# Mutating a nanobody against the glyoxalase-family protein PhnB

An asparagine on a helix of PhnB, a putative glyoxalase superfamily protein from Granulicella aggregans, has mixed company at this interface. Its polar amide meets a nanobody serine, while hydrophobic nanobody side chains gather around it.

The target sequence: MLYNRSVPPCPVIPVLCYPSPQDAAAWLQNAFGFTIRLIIANHRIQMRAGEGCFTIAEGDAVPNHSCTVQVRIPDAIAHCERARASGATILSEVRDEVYGERQYTAQDFHGHRWNFTETYADIEPESWGGTSVDL

The starting nanobody: QVQLQESGGGLVQPGGSLRLSCAASGRTFGIALMSWFRQAPGKEREFVAVAIRSGGRTFYADSVQGRFTVSRDDAKNTVYLQMNSLKPEDTAVYYCAIFQKLGPNSGKLYWGQGTQVTVSA

In silico complex, binder last:
Amino acid sequence: MLYNRSVPPCPVIPVLCYPSPQDAAAWLQNAFGFTIRLIIANHRIQMRAGEGCFTIAEGDAVPNHSCTVQVRIPDAIAHCERARASGATILSEVRDEVYGERQYTAQDFHGHRWNFTETYADIEPESWGGTSVDL
Amino acid sequence: QVQLQESGGGLVQPGGSLRLSCAASGRTFGIALMSWFRQAPGKEREFVAVAIRSGGRTFYADSVQGRFTVSRDDAKNTVYLQMNSLKPEDTAVYYCAIFQKLGPNSGKLYWGQGTQVTVSA
Repeated sequence: MLYNRSVPPCPVIPVLCYPSPQDAAAWLQNAFGFTIRLIIANHRIQMRAGEGCFTIAEGDAVPNHSCTVQVRIPDAIAHCERARASGATILSEVRDEVYGERQYTAQDFHGHRWNFTETYADIEPESWGGTSVDL
Repeated sequence: QVQLQESGGGLVQPGGSLRLSCAASGRTFGIALMSWFRQAPGKEREFVAVAIRSGGRTFYADSVQGRFTVSRDDAKNTVYLQMNSLKPEDTAVYYCAIFQKLGPNSGKLYWGQGTQVTVSA
């Protein structure tokens, strides 16, 4: 695959629309701790989420209840505290799931859904009803 | 409407200190976060620090971690940025930003006019 410095090194890059990319980038940095990678005028901003990436594009922010961006983080309790205090709406509180993840779900200030997950254990899928295919 | 008034910028030598403040006035209900961004000449505006609540957690950009301290006084609706060990690279216009939550999926981000910080020998 050819290298292009203008494209994040992530094979899957979510694109989320916000009416104001600058305000969205500021809010997402403040509330979720993301950082900026590349700014393309006033209509697109590439964001970092740890080693992952997503793009903010100018457009209507139409919440889609069937779509959630999942982001792995090192400390779900602290991250949730930050998000709640920053004005995110917490849809599911922080809890430990049987599959080894401590996670919560929030809506941002335009209603996009985010699931933030911290790995606390490596657990065999078969112990909680999963089926390993090609791990 | 929320109005923001920044102060405390100026000229300082490398290694020096400055303290910025930003007071929010007007209809200040629902202020959820107070933060600082900066814009150096020829660069885009970048995140510096955020304070979630008075006496609560704070978060910093890597470039200022350990040198800058953000705090807020919720009784005065004011956010502060103590800048120590200043470097020429810290030269920028510093903006405060405040988010006012208006509903579960809505809110408004307000920006100050900016205050100039210049670090030069």

All structures and binding effects here come from computer modelling rather than measurement. Numbering is sequential along each chain and follows no antibody scheme.

The asparagine is target N30, on a helix it shares with D23, A26 and W27. The nanobody's framework and all its binding loops reach this helix. CDR2 also covers a second target helix, bearing E81, R82 and A85, while CDR3 extends to target T89 and F109. Each design is built from and compared with the template, the best sequence so far, which is initially the starting nanobody.

## Design 1: V50T and N105Q

V50T with N105Q is predicted to destabilize the complex severely, leaving no reliable binding geometry. In the template, CDR2's V50 rests against target N30, and CDR3's N105 against target G111. Threonine trades a methyl for a hydroxyl, and glutamine pushes the amide farther out, so either could spoil a close fit. Neither is kept.

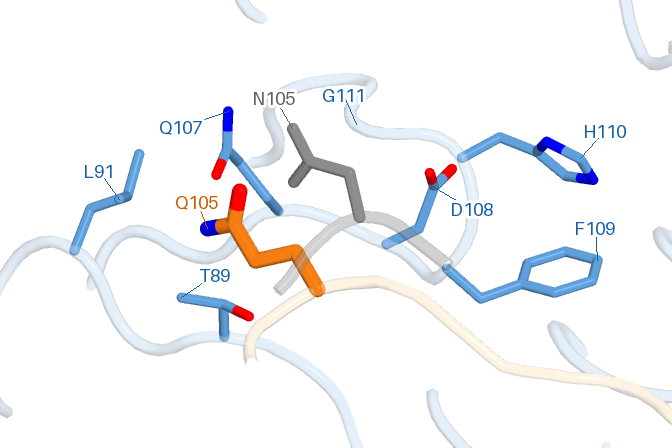
N105Q laid onto the template's pose, with the old side chain gray, the new one orange, and target residues including T89, Q107 and G111 blue. Only one of the repeated predictions is pictured each time, with dashes for its possible hydrogen bonds; some don't hold up in repeat predictions, and the text doesn't count them.

## Design 2: L33H, R53N and N105Y

Strong destabilization is predicted for L33H, R53N and N105Y, and the template stands. CDR1's L33 normally lies between target N30 and S86, while CDR2's R53 only grazes target A85. A polar ring between the helices, or a bulky tyrosine beside target G111, may fit poorly, but the variant's placement is too uncertain to tell.

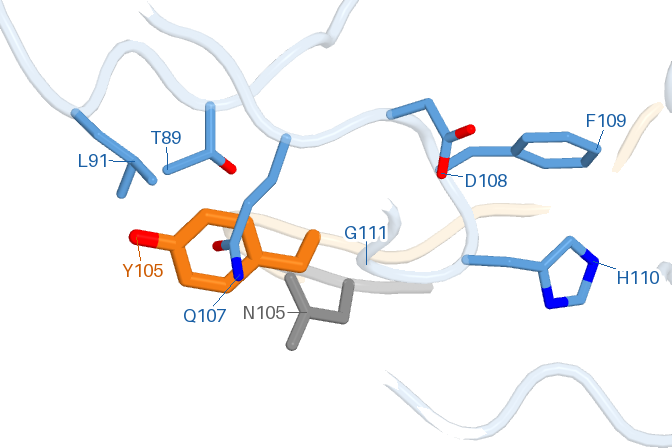
N105Y overlaid on the template's pose near target T89, Q107 and G111.

## Design 3: L33I, S106Y and L109I

Together, L33I, S106Y and L109I are predicted to destabilize the complex, so they are dropped. The nanobody docks differently. Its I33 still meets target N30 but exchanges S86 for A85. In CDR3, position 106 loses its backbone hydrogen bond with target F109, and the tyrosine merely brushes target D75 and A78. Nanobody position 109 moves from target D23 to E81 and A85. These new contacts probably reflect the overall shift more than any local preference.

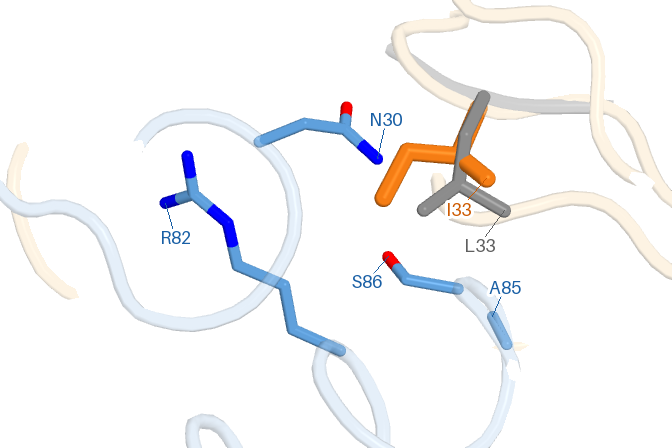
L33I near target N30, A85 and S86, with the old binder laid onto the new pose.

## Design 4: V50T, F99I and N105Q

The combination of V50T, F99I and N105Q is predicted to destabilize the complex greatly and is discarded, with no dependable pose. CDR3's F99 ordinarily sits against target W27 and F109, an aromatic grouping that isoleucine may fill less well. However, the other two mutations already fare badly in design 1, so the ring's contribution remains unknown.

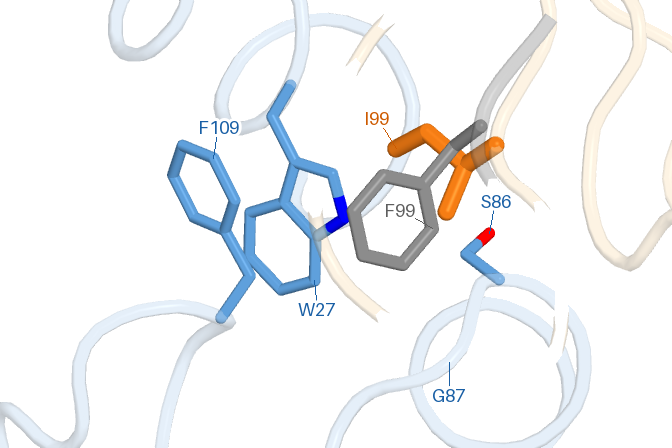
F99I superimposed on the template's pose beside target W27 and F109.

## Design 5: S35V and I52L

With S35V and I52L, the modelled complex is heavily destabilized, and the template is unchanged. Valine cannot make the hydrogen bond that CDR1's S35 offers target N30. Leucine moves the branch point of CDR2's I52, which leans on target A85. Losing the hydroxyl is a plausible cause, though there is no trustworthy pose to check.

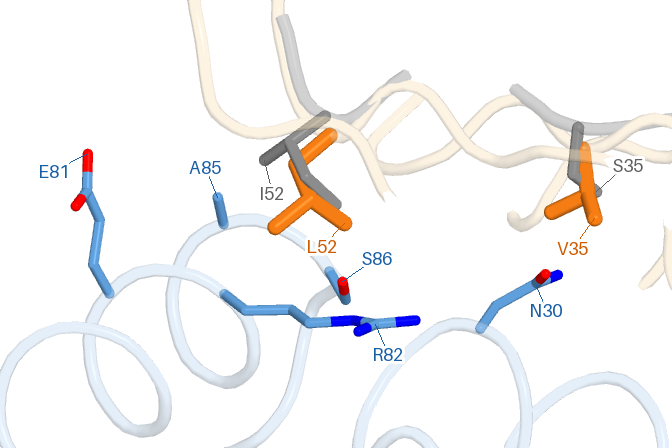
I52L and S35V laid onto the template's pose near target N30, R82 and A85.

## Design 6: S35T and F59D

S35T and F59D bring a large predicted destabilization and are set aside. Threonine retains a hydroxyl for target N30 but adds a methyl that could crowd it. In CDR2, aspartate replaces a ring lying against target R82. An acid beside an arginine might seem attractive, yet no convincing arrangement emerges, perhaps because charge cannot replace the ring's broad surface.

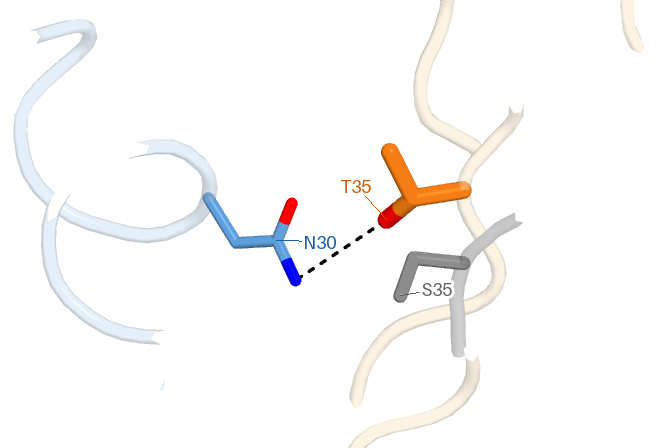
S35T beside target N30.

## Design 7: L33D and V50E

Introducing L33D and V50E is predicted to destabilize the complex sharply, so neither carries forward. Both original side chains are hydrophobic neighbors of target N30. Burying carboxylates there would likely cost hydration and bring like charges together, although the variant cannot be placed well enough to show this.

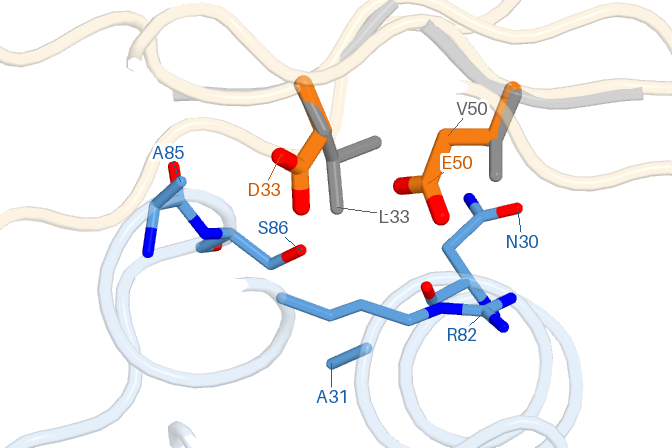
L33D and V50E overlaid on the template's pose around target N30, R82 and S86.

## Design 8: F59T and K101L

The prediction for F59T with K101L is a greatly destabilized complex of uncertain geometry, and the template stays. Threonine offers target R82 much less surface than phenylalanine does. CDR3's K101 hydrogen-bonds to target T89 and the backbone of target G87, polar partners that a leucine side chain cannot satisfy. Either loss could matter.

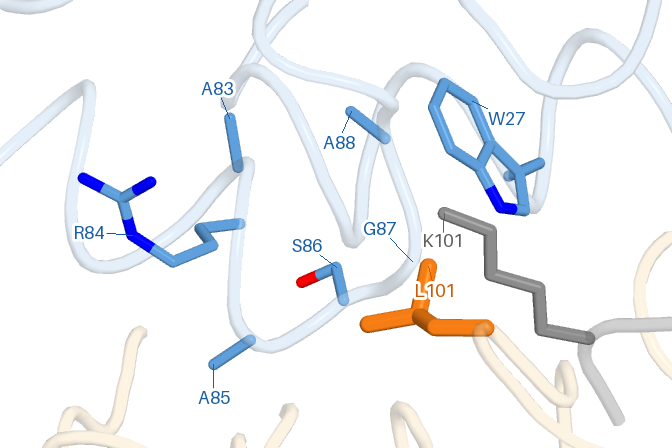
K101L placed on the template's pose near target S86, G87 and A88.

## Design 9: F59Y and N105Y

F59Y and N105Y are predicted to destabilize the complex substantially and are not retained. The first adds just a hydroxyl to the ring against target R82, while the second puts a much larger side chain by target G111. Crowding at nanobody position 105 is a reasonable suspicion, but without a settled pose, neither tyrosine is cleared.

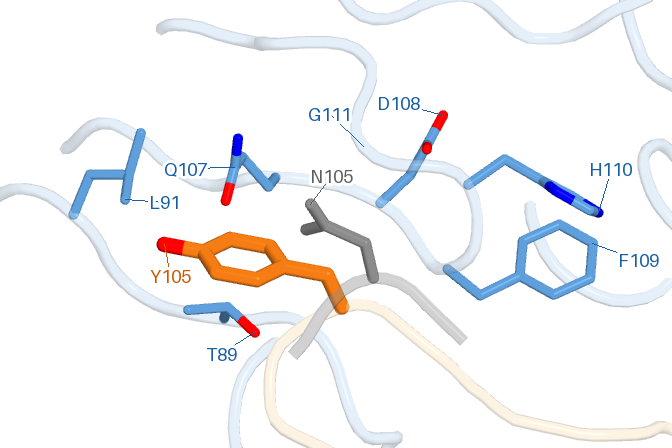
N105Y laid onto the template's pose beside target Q107, F109 and G111.

## Design 10: L33S, R57S and N105L

A steep predicted loss of stability follows L33S, R57S and N105L, leaving the template as it is. The serines shrink the side chain between target N30 and S86 and remove the charge behind CDR2's salt bridge from R57 to target E81. Leucine removes the amide near target G111. No reliable pose is available to separate these effects.

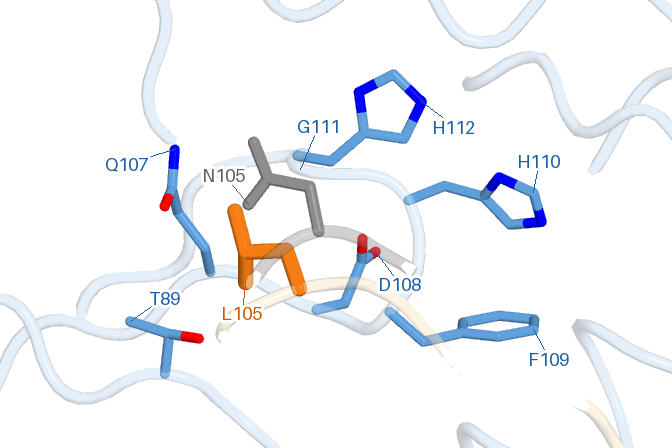
N105L superimposed on the template's pose near target T89, Q107 and G111.

## Design 11: A32L and R53L

A32L with R53L is predicted to stabilize the complex, and this design becomes the template. CDR1's L32 meets target S86, as alanine did, but with a larger hydrophobic side chain. CDR2's L53 has no lasting target contact, where arginine skimmed target A85.

Elsewhere, nanobody R57 gains a hydrogen bond to the backbone of target E81, and nanobody N105 gains one to target Q107, while nanobody K101 loses its bond to target T89. The benefit may come from fuller packing or from the loops settling differently, and neither mutation can claim it alone.

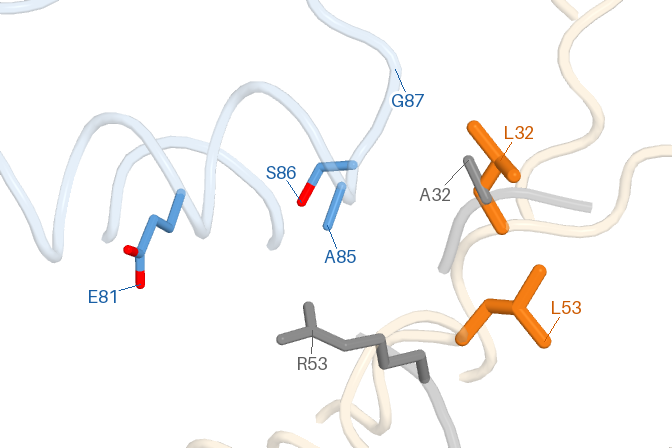
A32L and R53L with target E81, A85, S86 and G87.

## Design 12: R57N, N105R and S106K

Severe destabilization is predicted when R57N, N105R and S106K are combined, so design 11 remains the template. Asparagine cannot preserve the salt bridge to target E81. Arginine replaces a compact amide that now hydrogen-bonds to target T89 and Q107, and lysine adds length and charge where serine lightly touches target F109. All could contribute, but the variant's position is unresolved.

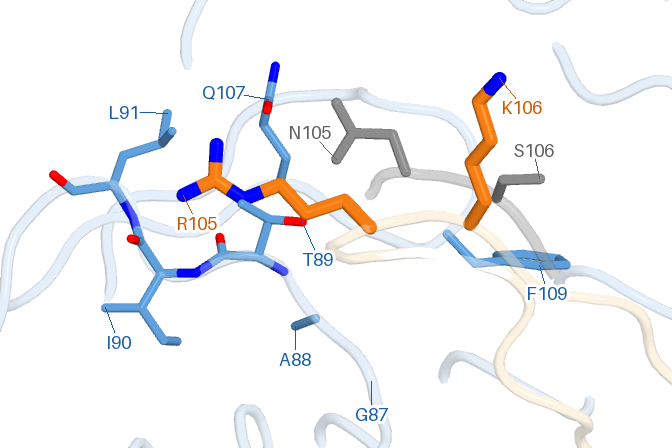
N105R and S106K overlaid on the template's pose near target T89, Q107 and F109.

## Design 13: L33G and L53R

L33G and the reversion L53R are predicted to destabilize the complex, and the pair is dropped. Glycine gives up leucine's packing against target N30 and S86 but forms a backbone-to-backbone hydrogen bond with target A85. The restored arginine finds no consistent partner.

Nanobody F47, I52 and F99 pick up contacts with target N30, E81 and G87, respectively. However, the hydrogen bonds gained in design 11 disappear, which may outweigh the added packing.

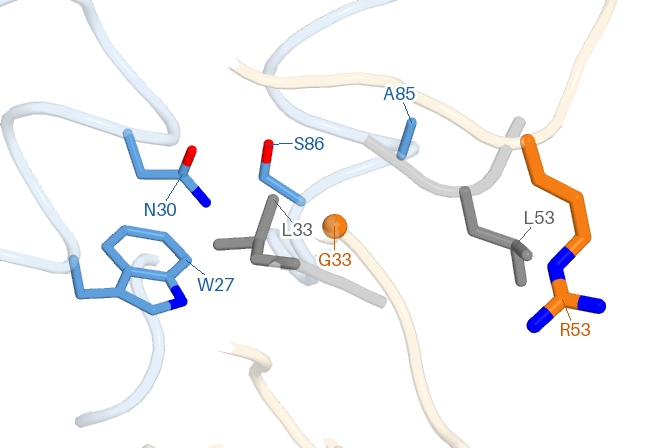
L33G and L53R with target W27, N30, A85 and S86.

## Design 14: L33G, L102Y and L109I

Combining L33G, L102Y and L109I is predicted to stabilize the complex, and all three enter the template. Nanobody G33 only brushes target A85. In CDR3, position 102 has no persistent target contact before or after, and I109 rests on target D23 as leucine did.

Nanobody L32 now reaches target A85, and the framework engages target Q29 through F37 packing and an F47 backbone hydrogen bond. Meanwhile, nanobody V50 and F99 lose their packing against target N30 and F109, respectively, and R57 loses its bond to the target's E81 backbone. The contacts do not clearly explain the gain. Since design 13 also contains L33G, the accompanying mutations appear to matter.

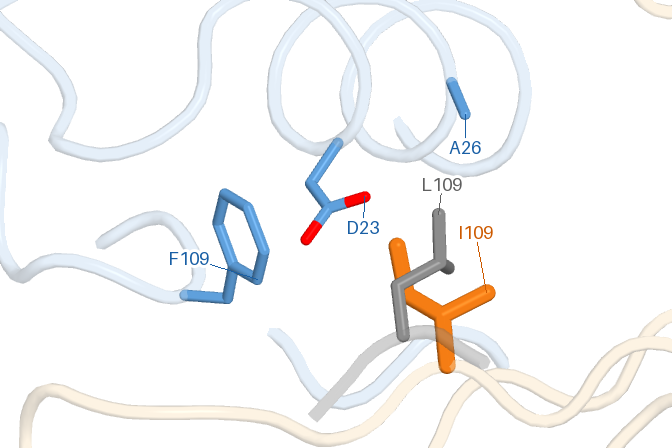
L109I beside target D23, A26 and F109.

## Design 15: S35D and I52L

For S35D with I52L, the computed result is a strongly destabilized complex with no dependable geometry, so design 14 stays the template. Aspartate can accept a hydrogen bond from target N30, but it brings charge into largely hydrophobic surroundings. Leucine again reshapes the contact with target A85 and could share responsibility.

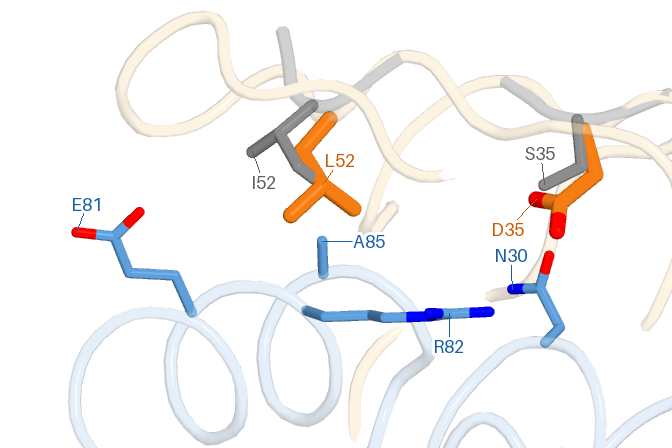
I52L and S35D laid onto the template's pose near target N30, R82 and A85.

## Design 16: K101P and I109L

K101P and I109L are predicted to destabilize the complex drastically, and both are discarded. In this template, nanobody K101 lies against target G87 and again hydrogen-bonds to target T89. Proline removes the amine and constrains CDR3's backbone. It seems the likelier cause, since leucine sits against target D23 in earlier templates, but no credible pose confirms that.

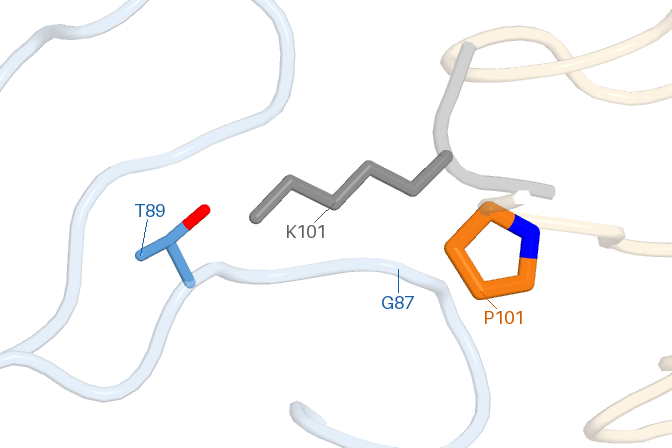
K101P superimposed on the template's pose beside target G87 and T89.

## Design 17: V50I and I52V

The pairing of V50I and I52V is predicted to stabilize the complex, and both are kept. Nanobody V50 only skims target N30 and R82, whereas the longer isoleucine settles against R82. Nanobody V52 maintains the contact with target A85 despite being smaller. Redistributing bulk within CDR2 may match the helix better while keeping both side chains hydrophobic and beta-branched, though neither mutation is tested alone.

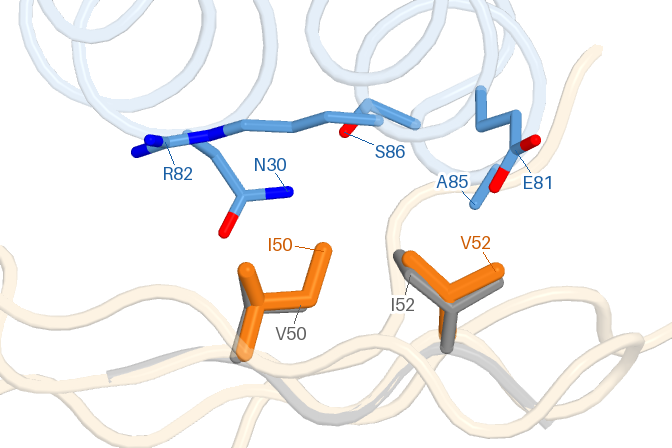
I52V and V50I with target N30, R82 and A85.

## The combined mutations: A32L, L33G, V50I, I52V, R53L, L102Y and L109I

Design 17 is the best overall, accumulating the mutations of designs 11, 14 and 17. Together they are predicted to stabilize the complex greatly relative to the start, and the interface is modelled with confidence.

The final nanobody: QVQLQESGGGLVQPGGSLRLSCAASGRTFGILGMSWFRQAPGKEREFVAIAVLSGGRTFYADSVQGRFTVSRDDAKNTVYLQMNSLKPEDTAVYYCAIFQKYGPNSGKIYWGQGTQVTVSA

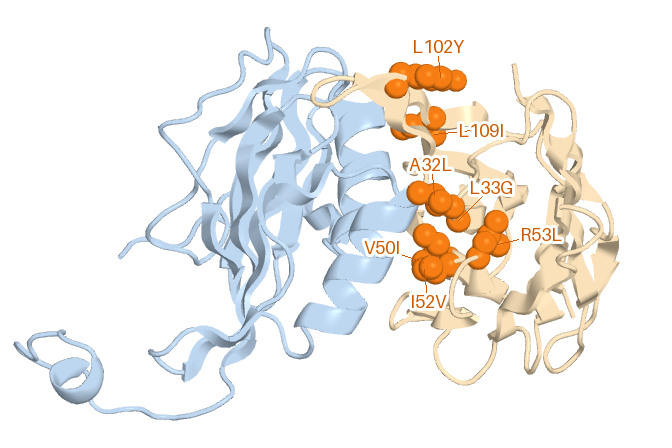
The whole final complex, with the target pale blue, the nanobody pale orange, and side chains that differ from the start as orange spheres.

## What PhnB wants from a binder

The predictions favor a small, neutral hydrogen-bond partner for target N30, surrounded by aromatic rings. Nanobody S35 supplies the bond, with F37, F47 and F99 packed around the asparagine. Along the same helix, nanobody I109 and W111 cover target D23 and A26, while framework E44 reaches target strand residues I36 and I39.

On the second helix, the favored pattern is fitted hydrophobic packing plus a positive charge. Nanobody L32 and V52 meet target A85, nanobody I50 and F59 meet target R82, and nanobody R57 forms a salt bridge with target E81. In CDR3, the favored designs keep K101 beside target G87, asparagine at 105, and serine at 106, whose backbone bonds with target F109 in the final model.

The predictions disfavor designs with larger or charged replacements for nanobody S35, polar residues at 50, leucine at 52, bulkier residues at 105 or 106, or substitutions of R57, F59 or K101. Each of those mutations comes bundled with others, so these are inferred cautions. The computed gains come from mostly hydrophobic adjustments of size and shape that leave the serine, the salt bridge and the interface's aromatic residues in place.